The target is the sulfur carrier protein TusA from Gammaproteobacteria.

Target sequence: MLIEADAELDARGLFCPEPVMMLHTKVRELAAGEVLKVSATDPSTQRDIPKFCTFLEHQLLDSSEEDGTYTYFIRKKL

Starting minibinder: PSHLLAPPGEPESAREFRDDLVRDFRRELARYAGPGEARRLARVLRRLSARAALEIMSEFVGSPRAAIRRIREIRRELQ

Folding the sequences together gives this model.
Amino acid sequence: MLIEADAELDARGLFCPEPVMMLHTKVRELAAGEVLKVSATDPSTQRDIPKFCTFLEHQLLDSSEEDGTYTYFIRKKL
Amino acid sequence: PSHLLAPPGEPESAREFRDDLVRDFRRELARYAGPGEARRLARVLRRLSARAALEIMSEFVGSPRAAIRRIREIRRELQ
Repeated sequence: MLIEADAELDARGLFCPEPVMMLHTKVRELAAGEVLKVSATDPSTQRDIPKFCTFLEHQLLDSSEEDGTYTYFIRKKL
Repeated sequence: PSHLLAPPGEPESAREFRDDLVRDFRRELARYAGPGEARRLARVLRRLSARAALEIMSEFVGSPRAAIRRIREIRRELQ
């Protein structure tokens, strides 16, 4: 099932903590309930992005990996 | 800056999230302030709420020197 995103953030090639810092800035630009697609290549995002979502009460809708790219779909807190 | 400090009831998960980010952020700080000062600045961030630490670290991406100056100001006010 495909998840439709309202915005995208490309954090490929960046290393911790930059993907999370950019993610936070980008989510602040969204309206409540909008969905952000995040692409990253740093494996530490598998730890950090779920924790970010839990901490800020955003919803992690999906997390996947293909060919060294991690893709996350995050819904901004209502 | 007492409103920036970690509250007594802050969940351990929030502290872990902050500490994980600060650990990696310290390397970036060292590029601008050297390793000794980076350690001291990171120690300040670990005293802050996870929310406040995240906000300050996020400012670094666009304004490294301003973010460092803000951490130094917080350190001074905590003394």

None of these binders was made or assayed, so every structure and binding effect described here is a prediction.

The first step is D24G, in helix 1 of the binder, where the aspartate lies against target C16 and near the similarly charged D48. Computed binding goes up, and this design becomes the reference, the one on which further swaps are made. Glycine only grazes target C16 and P17, while binder D20 and L21 gain contact with target R47 and P17, respectively. Less crowding and repulsion probably let the helix settle.

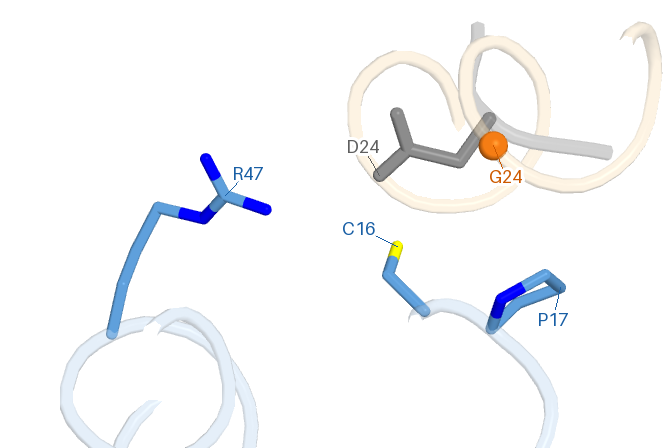
D24G beside target C16, P17 and R47, with the old side chain in gray, the new in orange and target residues in blue. Throughout, dashed lines are the polar contacts of just the one model drawn; the text follows the consensus of the predictions, so the two can differ.

Binder F17, also in helix 1, nestles among target K51, F52 and F55. The swap F17D is predicted to be severely damaging. No reliable binding arrangement emerges, plausibly because a short, charged side chain cannot replace a ring on this aromatic patch.

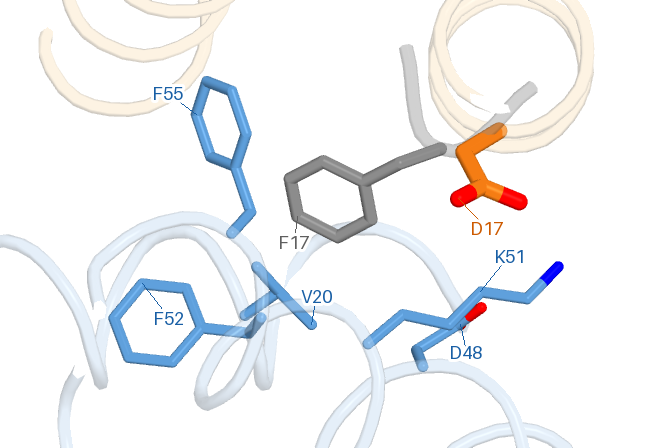
F17D overlaid on the reference pose, with target V20, D48, K51, F52 and F55.

E28H replaces a helix 1 glutamate that sits near another acid, target E18. The swap is expected to help and joins D24G in the reference. Histidine rests against E18, and binder R27 gains a hydrogen bond to the target backbone at C16. Trading repulsion for contact is the likely benefit.

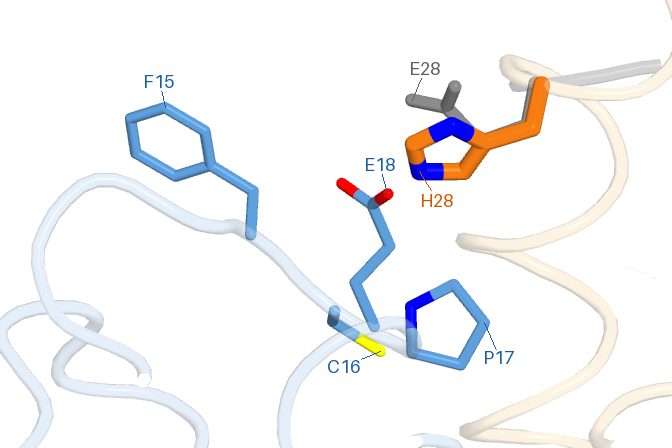
E28H with target F15, C16, P17 and E18.

P7D alters a binder loop residue with no lasting target contact. It is predicted to be tolerated, with no clear gain, so the reference keeps proline. The aspartate likewise finds no steady partner, which may explain the indifference.

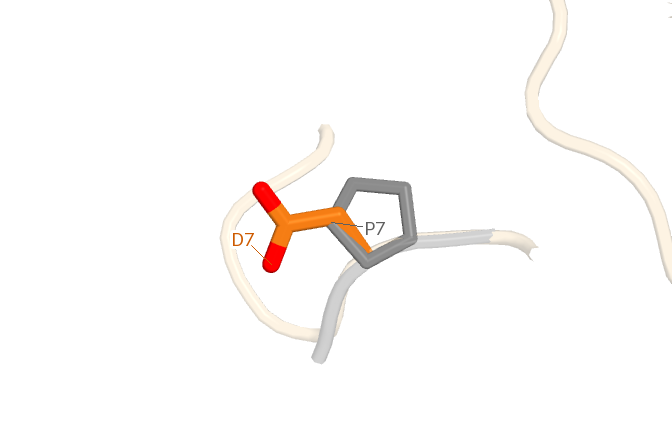
P7D, with no target residue near enough to show.

G24N puts a side chain back where the binder's glycine skims target C16 and P17. The variant underperforms in silico. Asparagine touches C16, but binder D20 loses its salt bridge to target R47. Since asparagine is neutral, size seems to matter here even without a charge.

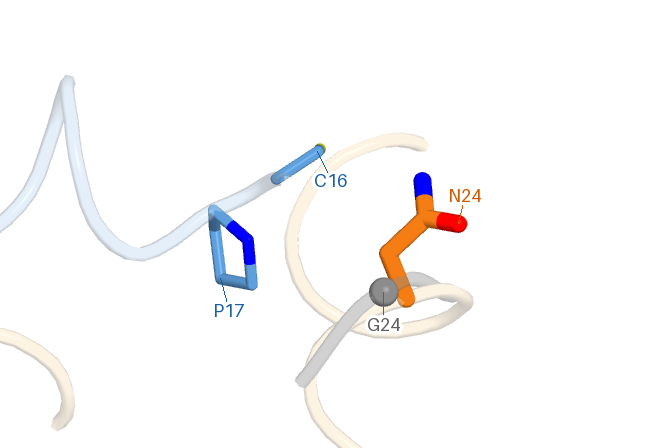
G24N beside target C16 and P17.

The next step pairs A50F with M57Y in binder helix 3, where the alanine touches target F55 and the methionine meets target M21. Computed binding goes down sharply. Both rings keep those partners, and the phenylalanine also reaches target L56, but binder D20 parts from target R47. The added bulk may shift the binder, although neither swap can be blamed alone.

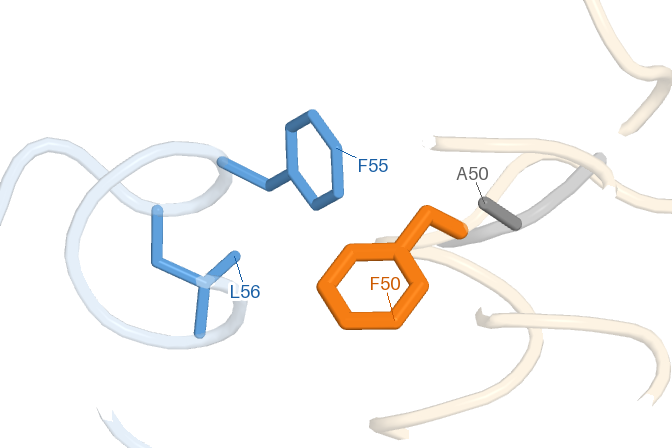
A50F with target F55 and L56.

R51V and L54N also come together in helix 3. The arginine lies across target F55 and L56, and the leucine against target H24 and F52. The result is a far poorer predicted binder. Valine retains only L56 and asparagine only H24, while binder A50 leaves target F55. Lost coverage of the aromatic patch is a likely cause, with each swap's share unknown.

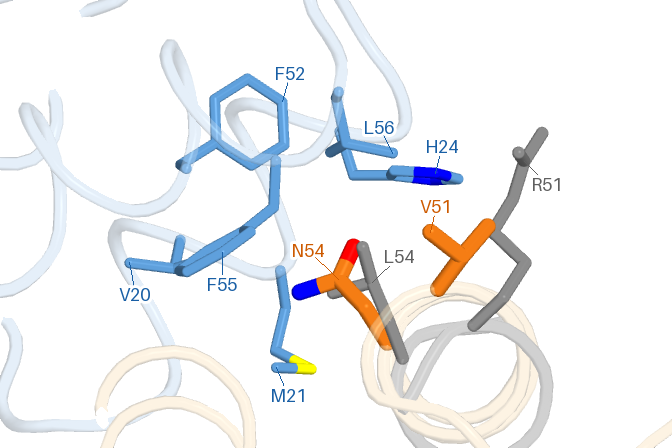
R51V and L54N among target V20, M21, H24, F52, F55 and L56.

In helix 1, L21R exchanges a leucine that contacts target P17 and V20. This is expected to hurt badly. Arginine forms a salt bridge with target D48, but approaches the positive R47 and abandons the leucine's nonpolar partners. The new ion pair apparently cannot repay those costs.

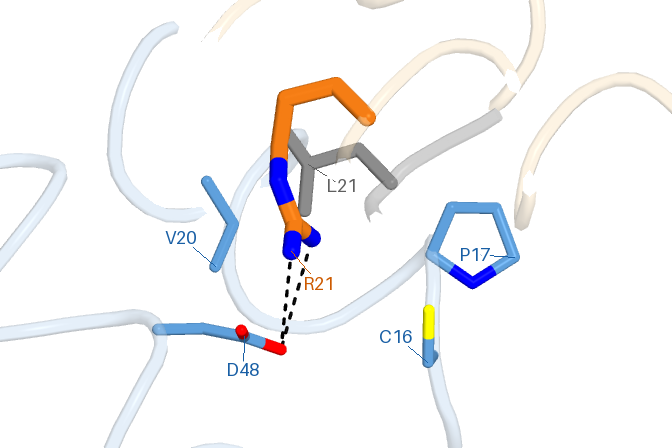
L21R with target C16, P17, V20 and D48.

F25L and H28K change two helix 1 residues, the first touching target P17 and M21, the second target E18. Together they are predicted to be damaging. Leucine keeps the same partners, and lysine adds P17 and a salt bridge to E18, though binder R27 loses its hydrogen bond to target C16. These contacts do not clearly explain the decline or assign it to either swap.

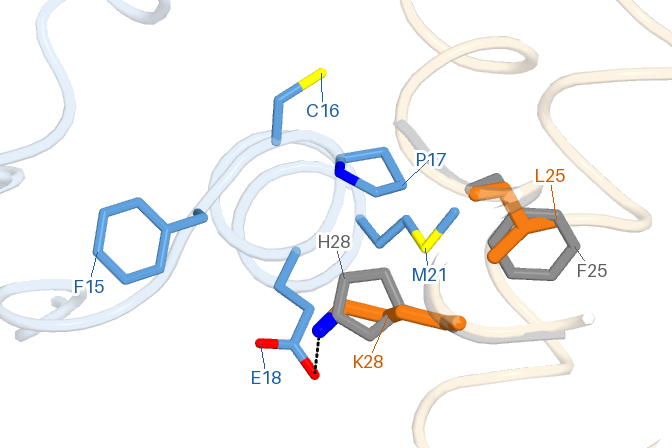
F25L and H28K with target F15, C16, P17, E18 and M21.

A50D places an acid where the helix 3 alanine meets target F55. Computed binding goes down. Aspartate hardly reaches the ring, and the salt bridge from binder D20 to target K51 disappears. A carboxylate, which is costly to strip of water, probably suits this nonpolar spot less than a methyl group does.

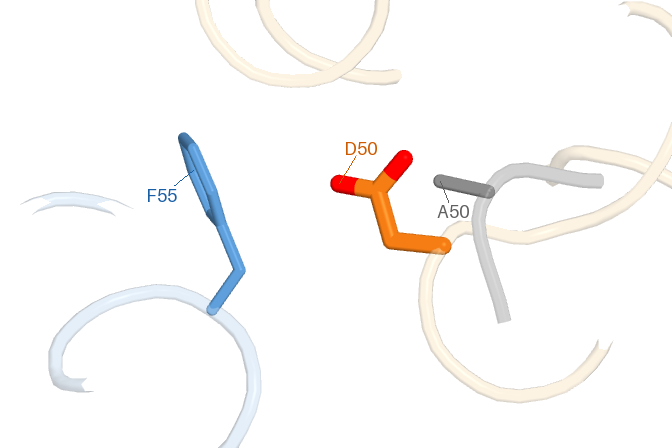
A50D beside target F55.

M57G removes the helix 3 side chain that leans on target M21. The design underperforms by a wide margin in silico. Glycine scarcely contacts M21, and nearby packing rearranges, with binder F25 leaving target P17. Lost hydrophobic contact is a likely reason, and glycine may also loosen the helix.

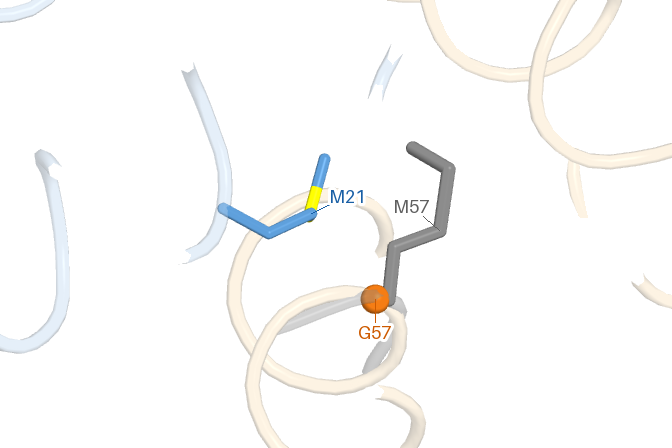
M57G beside target M21.

E55D shortens a helix 3 glutamate that rests on target H24, hydrogen bonds to it and pairs with target R28. Computed binding is essentially unchanged, and the reference keeps glutamate. Aspartate preserves the hydrogen bond and the salt bridge, suggesting that the acidic group matters more than its reach.

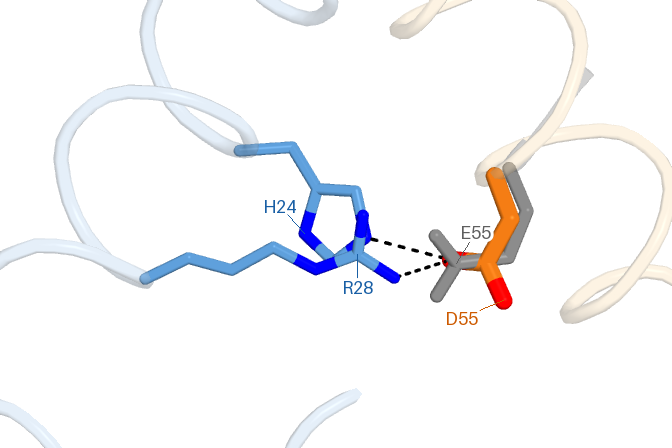
E55D with target H24 and R28.

One step combines D20P and A50K. The helix 1 aspartate forms salt bridges with target R47 and K51, close to D48, while the helix 3 alanine touches target F55. The combination is a poorer predicted binder. Proline still contacts R47 and lysine F55, but the aspartate's bridges are gone, and binder E16 pairs with K51 instead. Lost charge pairing, helix strain from proline or crowding by lysine could each contribute.

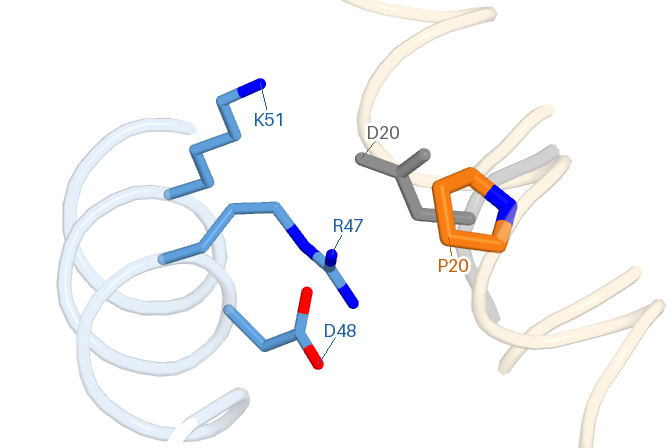
D20P with target R47, D48 and K51.

G24L introduces a nonpolar side chain where the binder's glycine brushes target C16 and P17. Computed binding goes down steeply. Leucine presses against both, while binder D20 separates from target R47. As with asparagine, filling this space seems to displace useful contacts nearby.

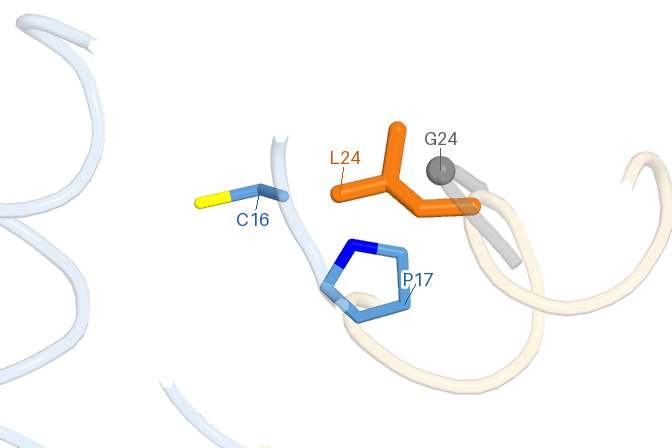
G24L beside target C16 and P17.

H28I and S58I span both binding helices. The histidine lies on target E18, and the serine lightly touches target M21, H24, T25 and R28. The pair is expected to hurt considerably. Binder I28 contacts target P17 instead of E18, and I58 sits on M21 and H24, while binder R27 loses its hydrogen bond to target C16. Isoleucine may be too bulky or nonpolar at either site, but the effects cannot be separated.

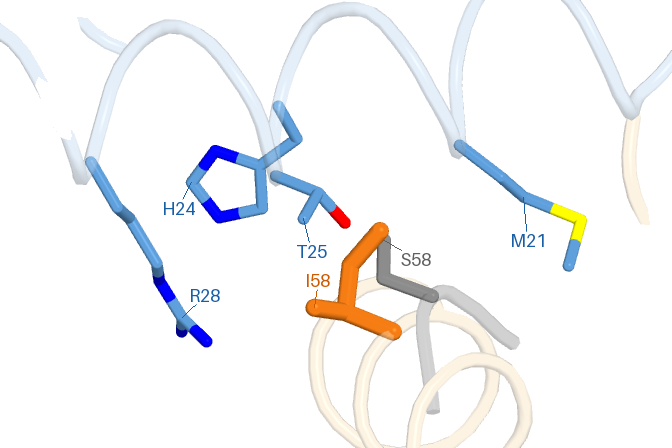
S58I with target M21, H24, T25 and R28.

F17K puts a positive charge in place of the binder ring that contacts target K51, F52 and F55. It is predicted to be highly damaging. As with aspartate, the complex has no dependable modelled arrangement. That both charges fare so poorly points to a need for a hydrophobic group.

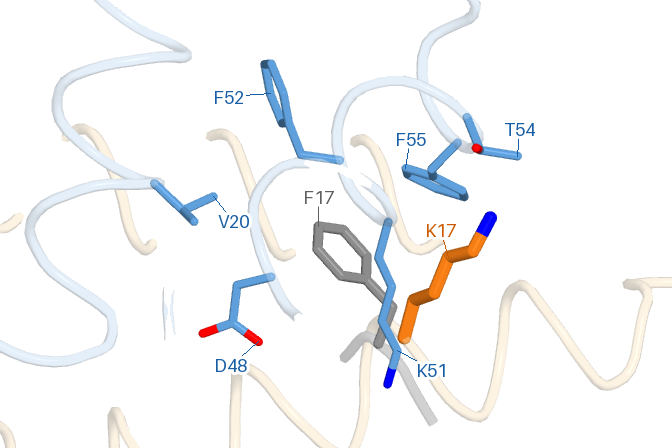
F17K with target V20, D48, K51, F52, T54 and F55.

V61L enlarges a helix 3 residue lying against target M21 and M22. The swap is predicted to be tolerated, without clear benefit, and is not carried forward. Leucine touches the same methionines, whose flexibility may accommodate the extra carbon.

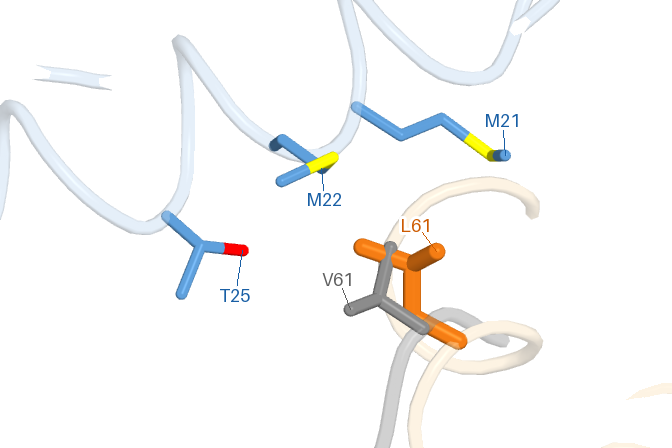
V61L with target M21, M22 and T25.

With G24Q, a long polar side chain replaces the binder glycine at the edge of target C16 and P17. This design is a much poorer predicted binder. Glutamine contacts both, but binder D20 loses its packing against target R47 and its salt bridge to K51. Limited room would account for every residue tried here.

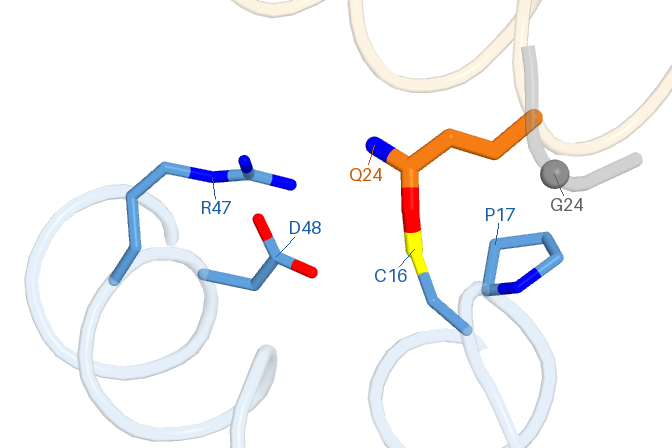
G24Q with target C16, P17, R47 and D48.

A14H and S58T change the helix 1 alanine on target F55 and the helix 3 serine that grazes target M21, H24, T25 and R28. The variant outperforms the reference in silico, and both swaps are kept. Histidine stays on F55, and threonine settles against H24. Binder H28 now hydrogen bonds to the target backbone at F15 and C16 as binder R27 lets go, and binder L54 trades target F52 for F55. A snugger fit is plausible, but neither swap can be credited alone.

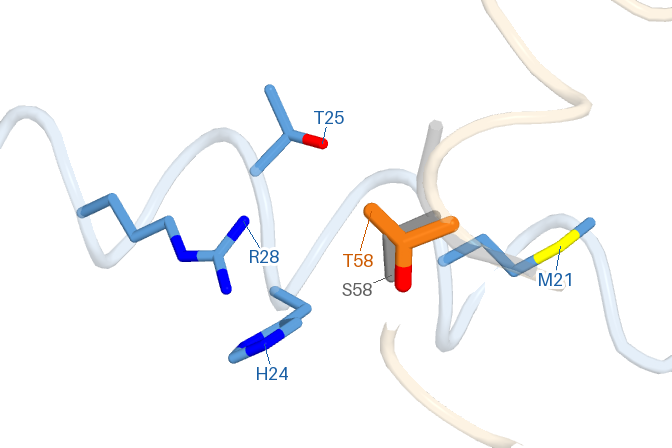
S58T with target M21, H24, T25 and R28.

The best design overall carries A14H, D24G, E28H and S58T. It is a far better predicted binder than the starting design, and its interface is modelled with confidence.

Final sequence: PSHLLAPPGEPESHREFRDDLVRGFRRHLARYAGPGEARRLARVLRRLSARAALEIMTEFVGSPRAAIRRIREIRRELQ

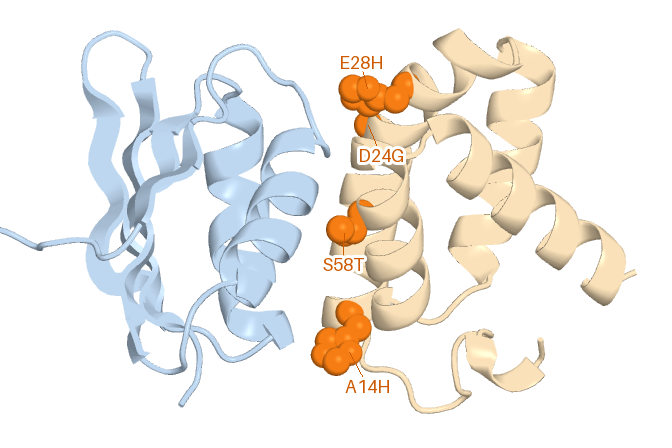
The final complex, with the target in pale blue, the binder in pale orange and the changed side chains as orange spheres.

The predictions favor a binder whose helices 1 and 3 cover two nonpolar areas of TusA. Binder F17 covers target F52 and F55, with H14, A50, R51 and L54 gathered around F55. Binder L21, F25, M57 and V61 cover target P17, V20 and M21. Positions 17, 21 and 57 appear to need substantial hydrophobic side chains, alanine suits position 50, and position 61 accepts valine or leucine.

Around these areas, the favored design sets binder D20 against target R47 and K51, an acid at position 55 against target H24 and R28, and histidine at position 28 beside target E18. Glycine is preferred at binder position 24, where the helix passes target C16 and P17. Binder H14 and T58 are supported only as a pair.

The predictions argue against charge at binder position 17, arginine at 21, acids at 28 or 50, added bulk at 24 and removal of the side chain at 57. A new local contact often comes with losses elsewhere, so each swap is best judged across the whole interface.